Minibinder variants against a Bacillaceae acyl-CoA thioesterase

The starting design was a 92-residue helical minibinder that laid its third and fourth helices across strands and adjoining loops of an acyl-CoA thioesterase from Bacillaceae. All structures and binding effects described here were computed, and none was measured.

Target sequence: MLTEKLKTLSSSPVWNHIGLELQYADSGKSKVSMPVKKEFLQIFEKVHGGILATLLDATMASAINSVLEDHVFSVTAEMKIQYLRPATGSILIGKGEVIQNGKTVTICKSEIYDEQDKMVAFATGTFVNKEKT

Starting binder sequence: NNDGKIFEAIRMGYKAASALRNGSPEAERLLREALRALDEVKDDERVAVPAVNAMITISIVLDQGLDEFNPEAKATIAGAIQQNLEEIRQAM

Here is the predicted structure of the unmutated complex.
């Protein structure tokens, strides 16, 4: 695992704009926290599904980058999301895990939990591994 | 040739998804059986991705415990299982 790769990922403009905070990423597992901002709420005062998707994707990407070699990066090809309950409260926690790390394709899952440790949503994702030029 | 095992995994997966949606007392047993059947075919390149996605979805339900999910969540998860099974079928 390389800390510079994760530092680059977790300091990107999207992470800073949303307020995503990497808690850990090691051995194909990750934890990302997201403080809930007022700007994330849809008209019924629940966190917008697109914001949840951002947390799910970032959480999976963090787990994946904890097991990729230095010269390899991954891009999201597909994500399937199941929204199970409304997301409210002040903070959401993403937990990610790499399930299969193939040469070309990596399959990962991620889950969002609220402050009461209830699963709000989960995703499966397919990522394409690419070599840096 | 894995075709027979793949069709059996689809059949068992649909049975498990239906049991989950309907709140059947057999749901946990059927989900574990579907998981095993999918595991036997997950390395077939034709169906590997949707098979693994179905297995992840089933594993989440089993790991959390079926009682953690209200009826609406169970229906959502059952639909997700069925969607992956249909992708397996289409790949055949």
């Amino acid at each position: 695992m390389l800390t510079e790769k994760l530092k680059t990922l977790s300091s990107s403009p999207v992470w800073n704009h949303i307020g995503l905070e990497l808690q850990y990423a090691d051995s194909g597992k990750s934890k990302v926290s997201m403080p809930v901002k007022k700007e994330f709420l849809q008209i019924f005062e629940k966190v917008h599904g697109g914001i949840l998707a951002t947390l799910l994707d970032a959480t999976m990407a963090s787990a994946i980058n904890s097991v990729l070699e230095d010269h390899v990066f991954s891009v999201t090809a597909e994500m399937k999301i199941q929204y199970l309950r409304p997301a409210t409260g002040s903070i959401l926690i993403g937990k990610g895990e790499v399930i299969q790390n193939g040469k070309t394709v990596t399959i990962c899952k991620s889950e969002i939990y609220d402050e009461q440790d209830k699963m709000v949503a989960f995703a499966t994702g397919t990522f394409v591994n690419k070599e840096k030029t | 040739n894995n075709d027979g095992k793949i069709f059996e995994a689809i059949r068992m997966g649909y049975k498990a998804a239906s049991a989950l949606r309907n709140g059947s007392p057999e749901a946990e047993r059927l989900l574990r059986e579907a998981l095993r059947a999918l595991d036997e075919v997950k390395d077939d390149e034709r169906v590997a991705v949707p098979a693994v996605n179905a297995m992840i979805t089933i594993s989440i339900v089993l790991d959390q415990g079926l009682d953690e999910f209200n009826p609406e969540a169970k229906a959502t998860i059952a639909g997700a299982i069925q969607q992956n099974l249909e992708e397996i079928r289409q790949a055949m």

On binder helix 3, Val52, Asn53, Ile56, Thr57 and Ile60 covered a patch that included the target's Ile99, Ile107, Lys109, Met119, Phe122 and Thr124, while Gln64 hydrogen-bonded to target Tyr113. In the following loop, Glu68 paired with target Lys118 and Phe69 rested on target Leu84. Helix 4 lay over the target's Gln82 and Leu84, and its Asn84 and Glu87 both reached target Lys80. Each variant was made from, and compared with, the best design so far, called the template.

1. Mutating Asn84 to Trp in helix 4 gave a variant predicted to bind more weakly. The asparagine had hydrogen-bonded to target Lys80, an interaction that a bulky indole is poorly suited to replace. The variant could not be placed reliably on the target, so that explanation remained an inference.

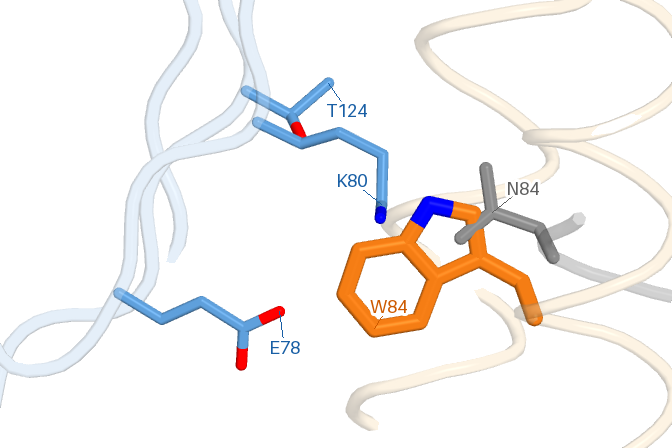
Asn84 to Trp is shown with the old side chain in gray, the new one in orange, and target Glu78, Lys80 and Thr124 in blue. Only one of the repeated predictions is pictured each time, with dashes for its possible hydrogen bonds; the text counts only contacts that most of the models share.

2. With Ile77 to Asp, also in helix 4, the binder was predicted to bind far more weakly. Isoleucine had made a hydrophobic contact with target Leu84. No dependable pose emerged for the variant, but losing that contact and bringing a charge up to a leucine were both plausible costs.

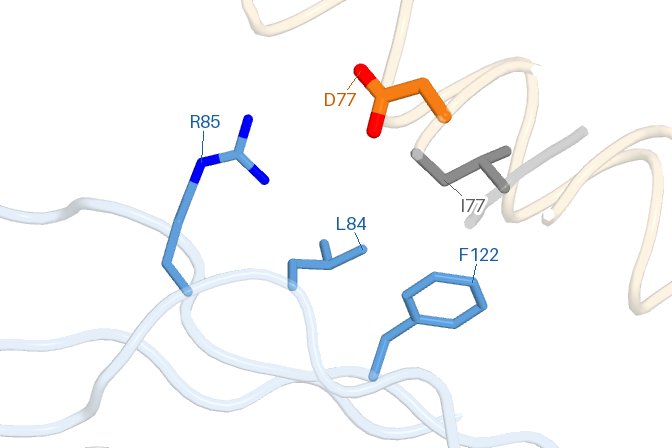
Ile77 to Asp is shown beside target Leu84, Arg85 and Phe122.

3. The helix 3 variant Thr57 to Val was predicted to bind far more tightly, and it became the template. Both side chains sat against target Phe122. Valine has nearly the shape of threonine, with a methyl in place of the hydroxyl, so it probably matched the aromatic ring without the cost of stripping water from a polar group.

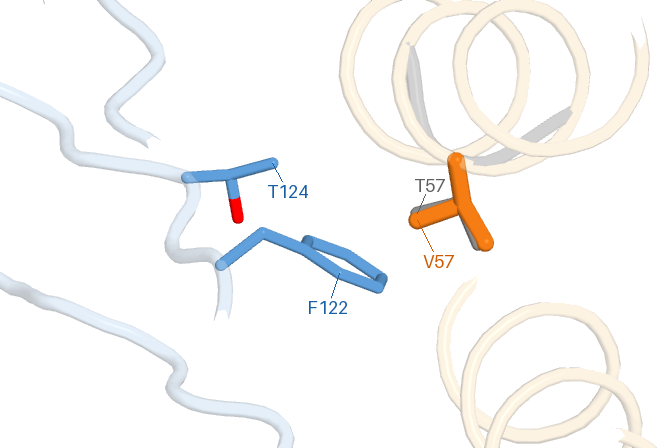
Thr57 to Val appears with target Phe122 and Thr124.

4. Shortening Glu87 to Asp in helix 4 produced a design predicted to bind far more weakly. Glutamate had formed a salt bridge with target Lys80, despite lying near the like charge of target Glu78. Aspartate kept the bridge, but the hydrogen bond from binder Asn84 to that lysine disappeared. The longer side chain may have held the lysine where both partners could reach it.

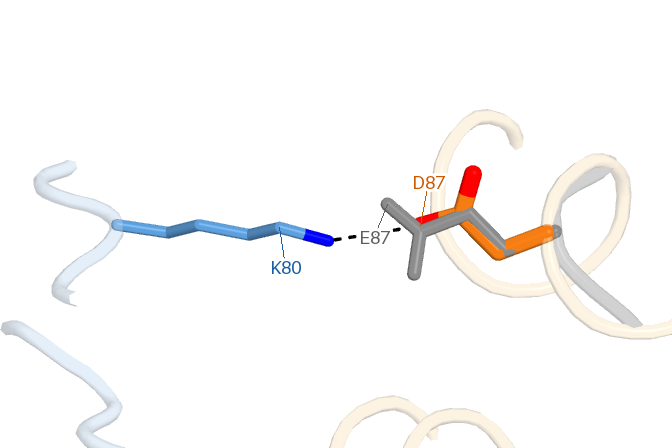
Glu87 to Asp is drawn next to target Lys80.

5. The variant carrying Ile56 to Lys in helix 3 was predicted to bind far more weakly. Isoleucine had nestled among the target's Ile99, Lys109 and Thr124. The new pose was uncertain, but a lysine here would probably be partly buried and close to another positive charge.

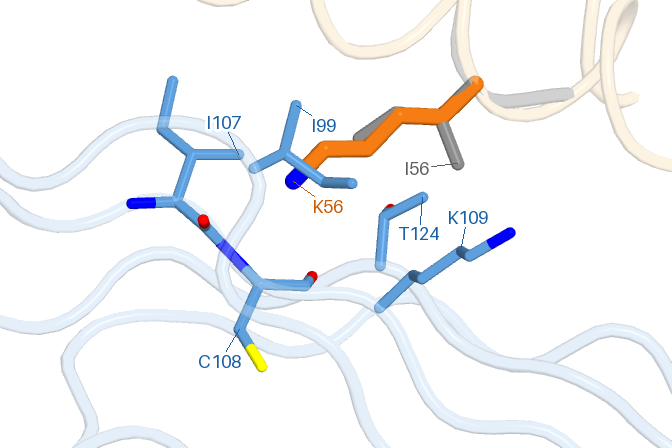
Ile56 to Lys is laid onto the template's pose, among target Ile99, Ile107, Lys109 and Thr124.

6. After the mutation Glu87 to Ile, the binder was predicted to bind far more weakly. Isoleucine only grazed target Lys80 and could form no salt bridge. Binder Asn84 also lost its hydrogen bond to that lysine, and binder Thr76 lost its contact with target Leu84, suggesting a disturbance that spread along helix 4.

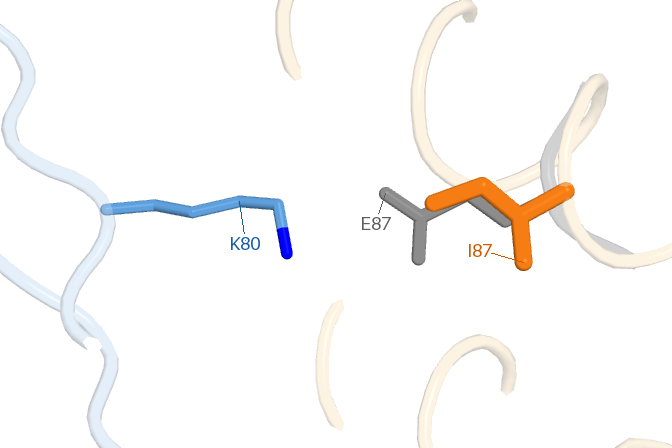
Glu87 to Ile is shown with target Lys80.

7. Changing Ile60 to Lys in helix 3 yielded a variant predicted to bind far more weakly. The isoleucine had fitted against the target's Lys109, Met119 and Phe122. The variant's placement was unresolved, though a positive charge seemed a poor match for hydrophobic side chains flanked by a lysine.

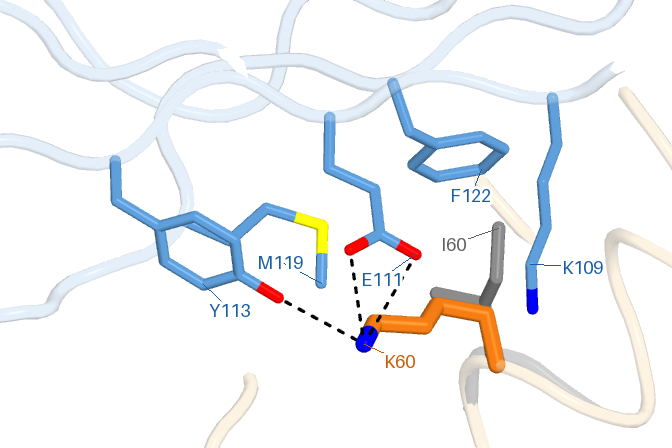
Ile60 to Lys appears among target Lys109, Glu111, Tyr113, Met119 and Phe122.

8. At the same position, the Ile60 to Trp variant was predicted to bind far more weakly. It gave no trustworthy pose from which to read contacts. Tryptophan is largely hydrophobic, so the result suggested that the space beside target Met119 and Phe122 also restricted size or shape.

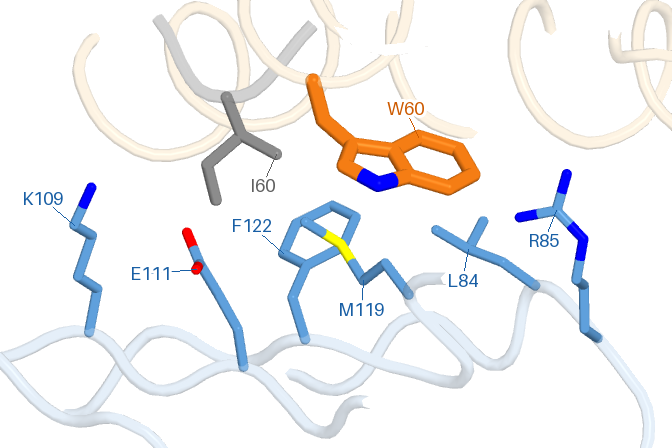
Ile60 to Trp is drawn with target residues including Leu84, Lys109, Met119 and Phe122.

9. With Gln64 to Glu in helix 3, the design was predicted to bind far more weakly. Both residues hydrogen-bonded to target Tyr113 and leaned on target Met119, so the contacts did not explain the drop. Because the shapes are so similar, the added negative charge was the likeliest cause.

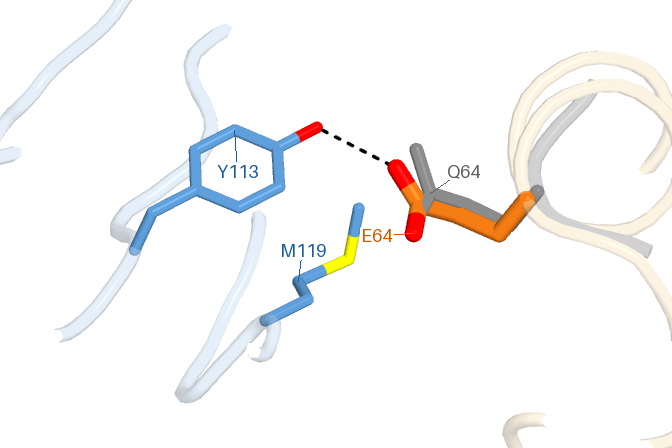
Gln64 to Glu is shown beside target Tyr113 and Met119.

10. Ala48 to Met, in helix 3, gave a variant predicted to bind more tightly, and the mutation joined Val57 in the template. Alanine had made no consistent contact with the target, whereas methionine just brushed its Gln100 and Ile107. The longer, flexible side chain may have extended the edge of the interface, although such light contact was thin evidence.

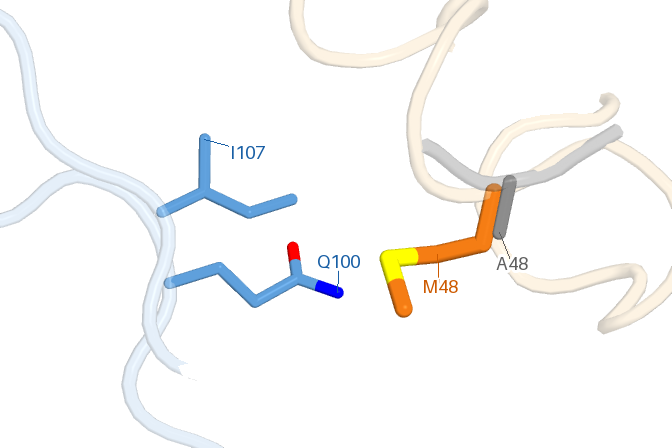
Ala48 to Met appears with target Gln100 and Ile107.

11. A binder bearing Ile56 to Arg was predicted to bind far more weakly. Its position on the target could not be established. As with lysine, the likely problem was a long, positive side chain where isoleucine had fitted against target Ile99, Lys109 and Thr124.

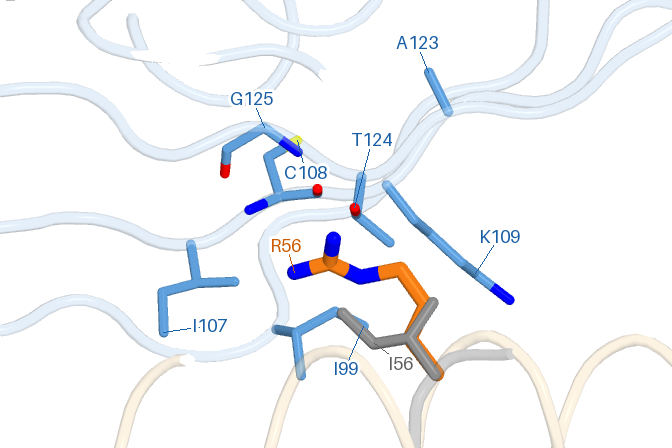
Ile56 to Arg is overlaid on the template's pose, near target Ile99, Ile107, Lys109 and Thr124.

12. The mutation Asn53 to Leu in helix 3 led to a design predicted to bind far more weakly. In the template, asparagine only skimmed the target's Lys80, Ile107, Thr124 and Thr126. Leucine settled against Thr126, while binder Thr76 lost its packing against target Gln82. A hydrophobic side chain in these mostly polar surroundings may have shifted how the binder sat.

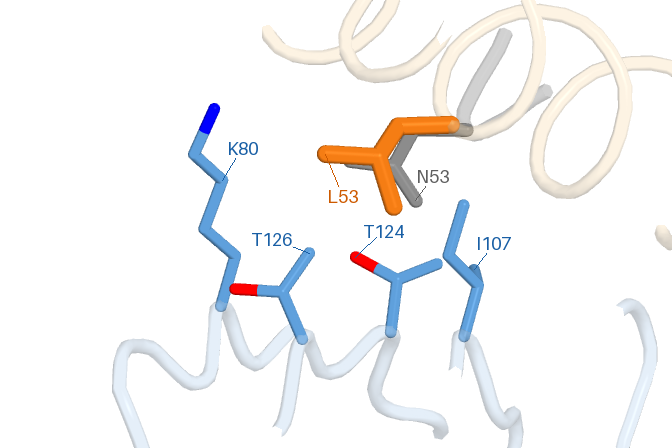
Asn53 to Leu is shown among target Lys80, Ile107, Thr124 and Thr126.

13. The loop variant Glu68 to Phe was predicted to bind about as tightly as the template and was not carried forward. Glutamate had made a salt bridge with target Lys118 and a backbone hydrogen bond with target Arg85, whereas phenylalanine lay against target Met119. Elsewhere, binder Met48 packed against target Gln100, and binder Thr76 traded packing for a hydrogen bond with target Gln82. The binder's Gln64 lost its hydrogen bond to target Tyr113, and its Ile77 lost contact with target Leu84. Gains and losses apparently cancelled.

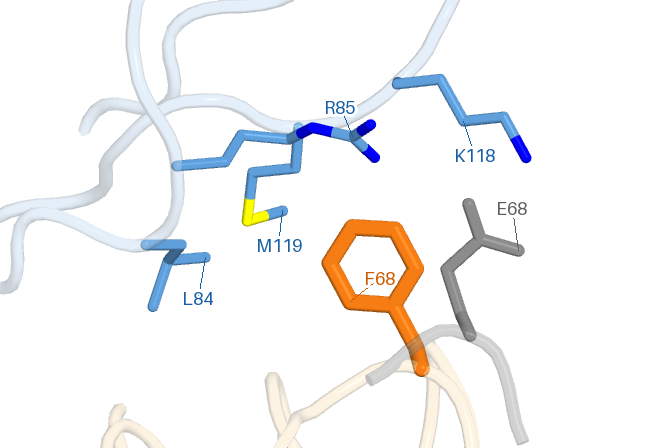
Glu68 to Phe is drawn with target Leu84, Arg85, Lys118 and Met119.

14. Mutating Glu87 to Asn left the binder predicted to bind far more weakly. No reliable pose was obtained, but a short, neutral amide could not have kept the salt bridge to target Lys80. Together with the aspartate and isoleucine variants, this suggested that both charge and reach mattered.

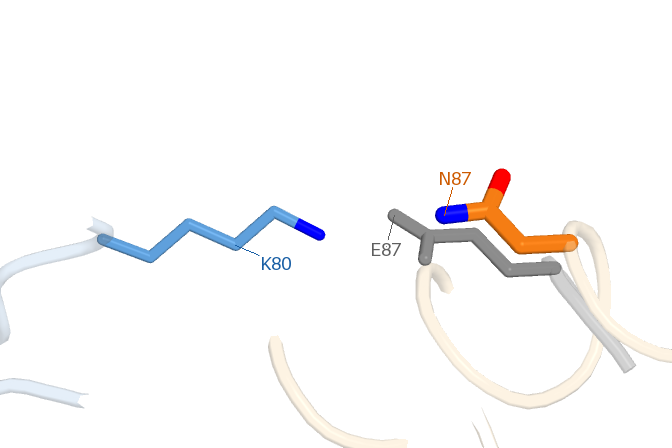
Glu87 to Asn appears beside target Lys80.

15. With Arg32 to Lys in helix 2, predicted binding was essentially unchanged, and the template was kept. Neither residue made lasting contact with the target, and the mutation preserved the positive charge, which probably explained the lack of effect.

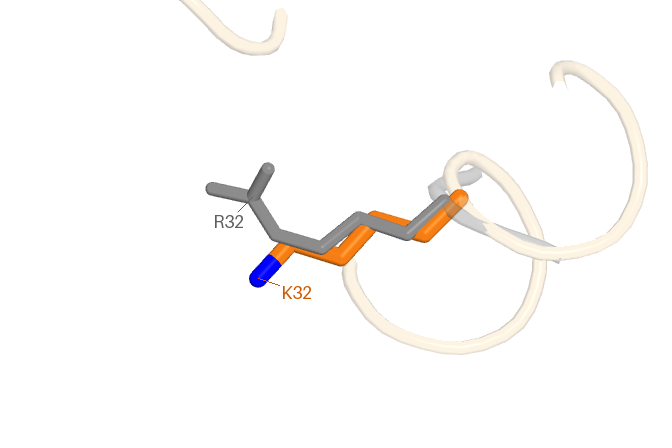
Arg32 to Lys is shown with no target residue near enough to draw.

16. The variant with Asn70 to Asp, in the loop before helix 4, was predicted to bind more tightly and became the template. Neither side chain touched the target consistently, so direct contacts did not account for the gain. Aspartate may have steadied the start of the helix or improved longer-range electrostatics.

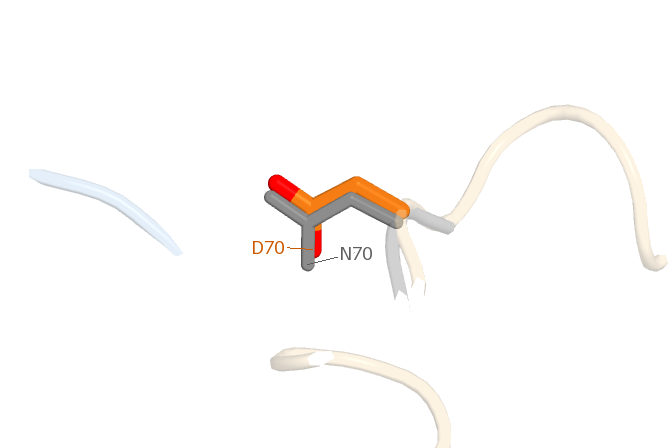
Asn70 to Asp is drawn without target residues, as none lay close enough.

17. Gln64 to Arg gave a variant predicted to bind about as tightly as before, so the template kept glutamine. Arginine stayed against target Met119, packed against target Tyr113 instead of hydrogen-bonding to it, and reached target Asp117 with a salt bridge and a hydrogen bond to its backbone. Binder Glu68, however, lost its backbone hydrogen bond with target Arg85. The new interactions seemed only to make up for those given up.

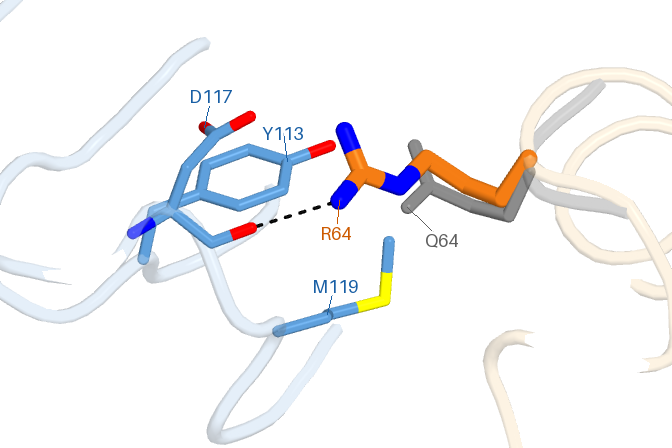
Gln64 to Arg is shown with target Tyr113, Asp117 and Met119.

The best design overall combined Ala48 to Met, Thr57 to Val and Asn70 to Asp. It was predicted to bind far more tightly than the starting design, and its interface was modelled with confidence.

Final binder sequence: NNDGKIFEAIRMGYKAASALRNGSPEAERLLREALRALDEVKDDERVMVPAVNAMIVISIVLDQGLDEFDPEAKATIAGAIQQNLEEIRQAM

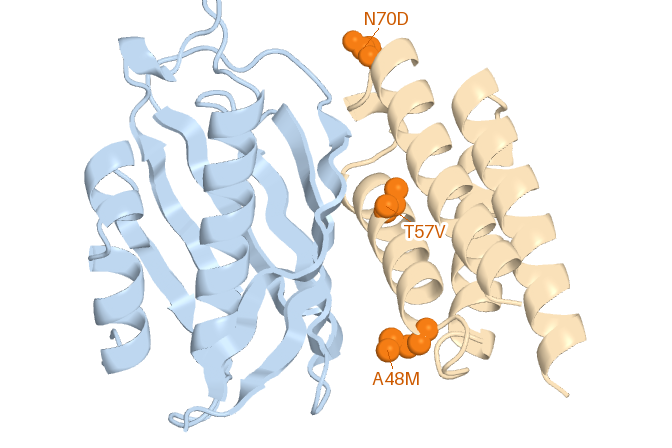
The final complex is shown with the target in pale blue, the binder in pale orange, and the side chains that differ from the start as orange spheres.

For this target, the predictions favored compact, branched hydrophobic side chains at the center of the interface. These were binder Ile56 against target Ile99, Lys109 and Thr124, Val57 against target Phe122, Ile60 against target Lys109, Met119 and Phe122, and Ile77 against target Leu84 and Phe122. They argued against positive charge at binder positions 56 and 60, tryptophan at 60 and aspartate at 77.

Around that center, the predictions favored specific polar residues on the binder: Glu87 with the length and charge to engage target Lys80, asparagine over the larger hydrophobic residues tried at 53 and 84, and glutamine or arginine rather than glutamate at 64, beside target Tyr113. Position 68 tolerated either glutamate or phenylalanine. Met48 and Asp70 improved predicted binding with little or no direct contact, so the margins of the interface also deserved attention.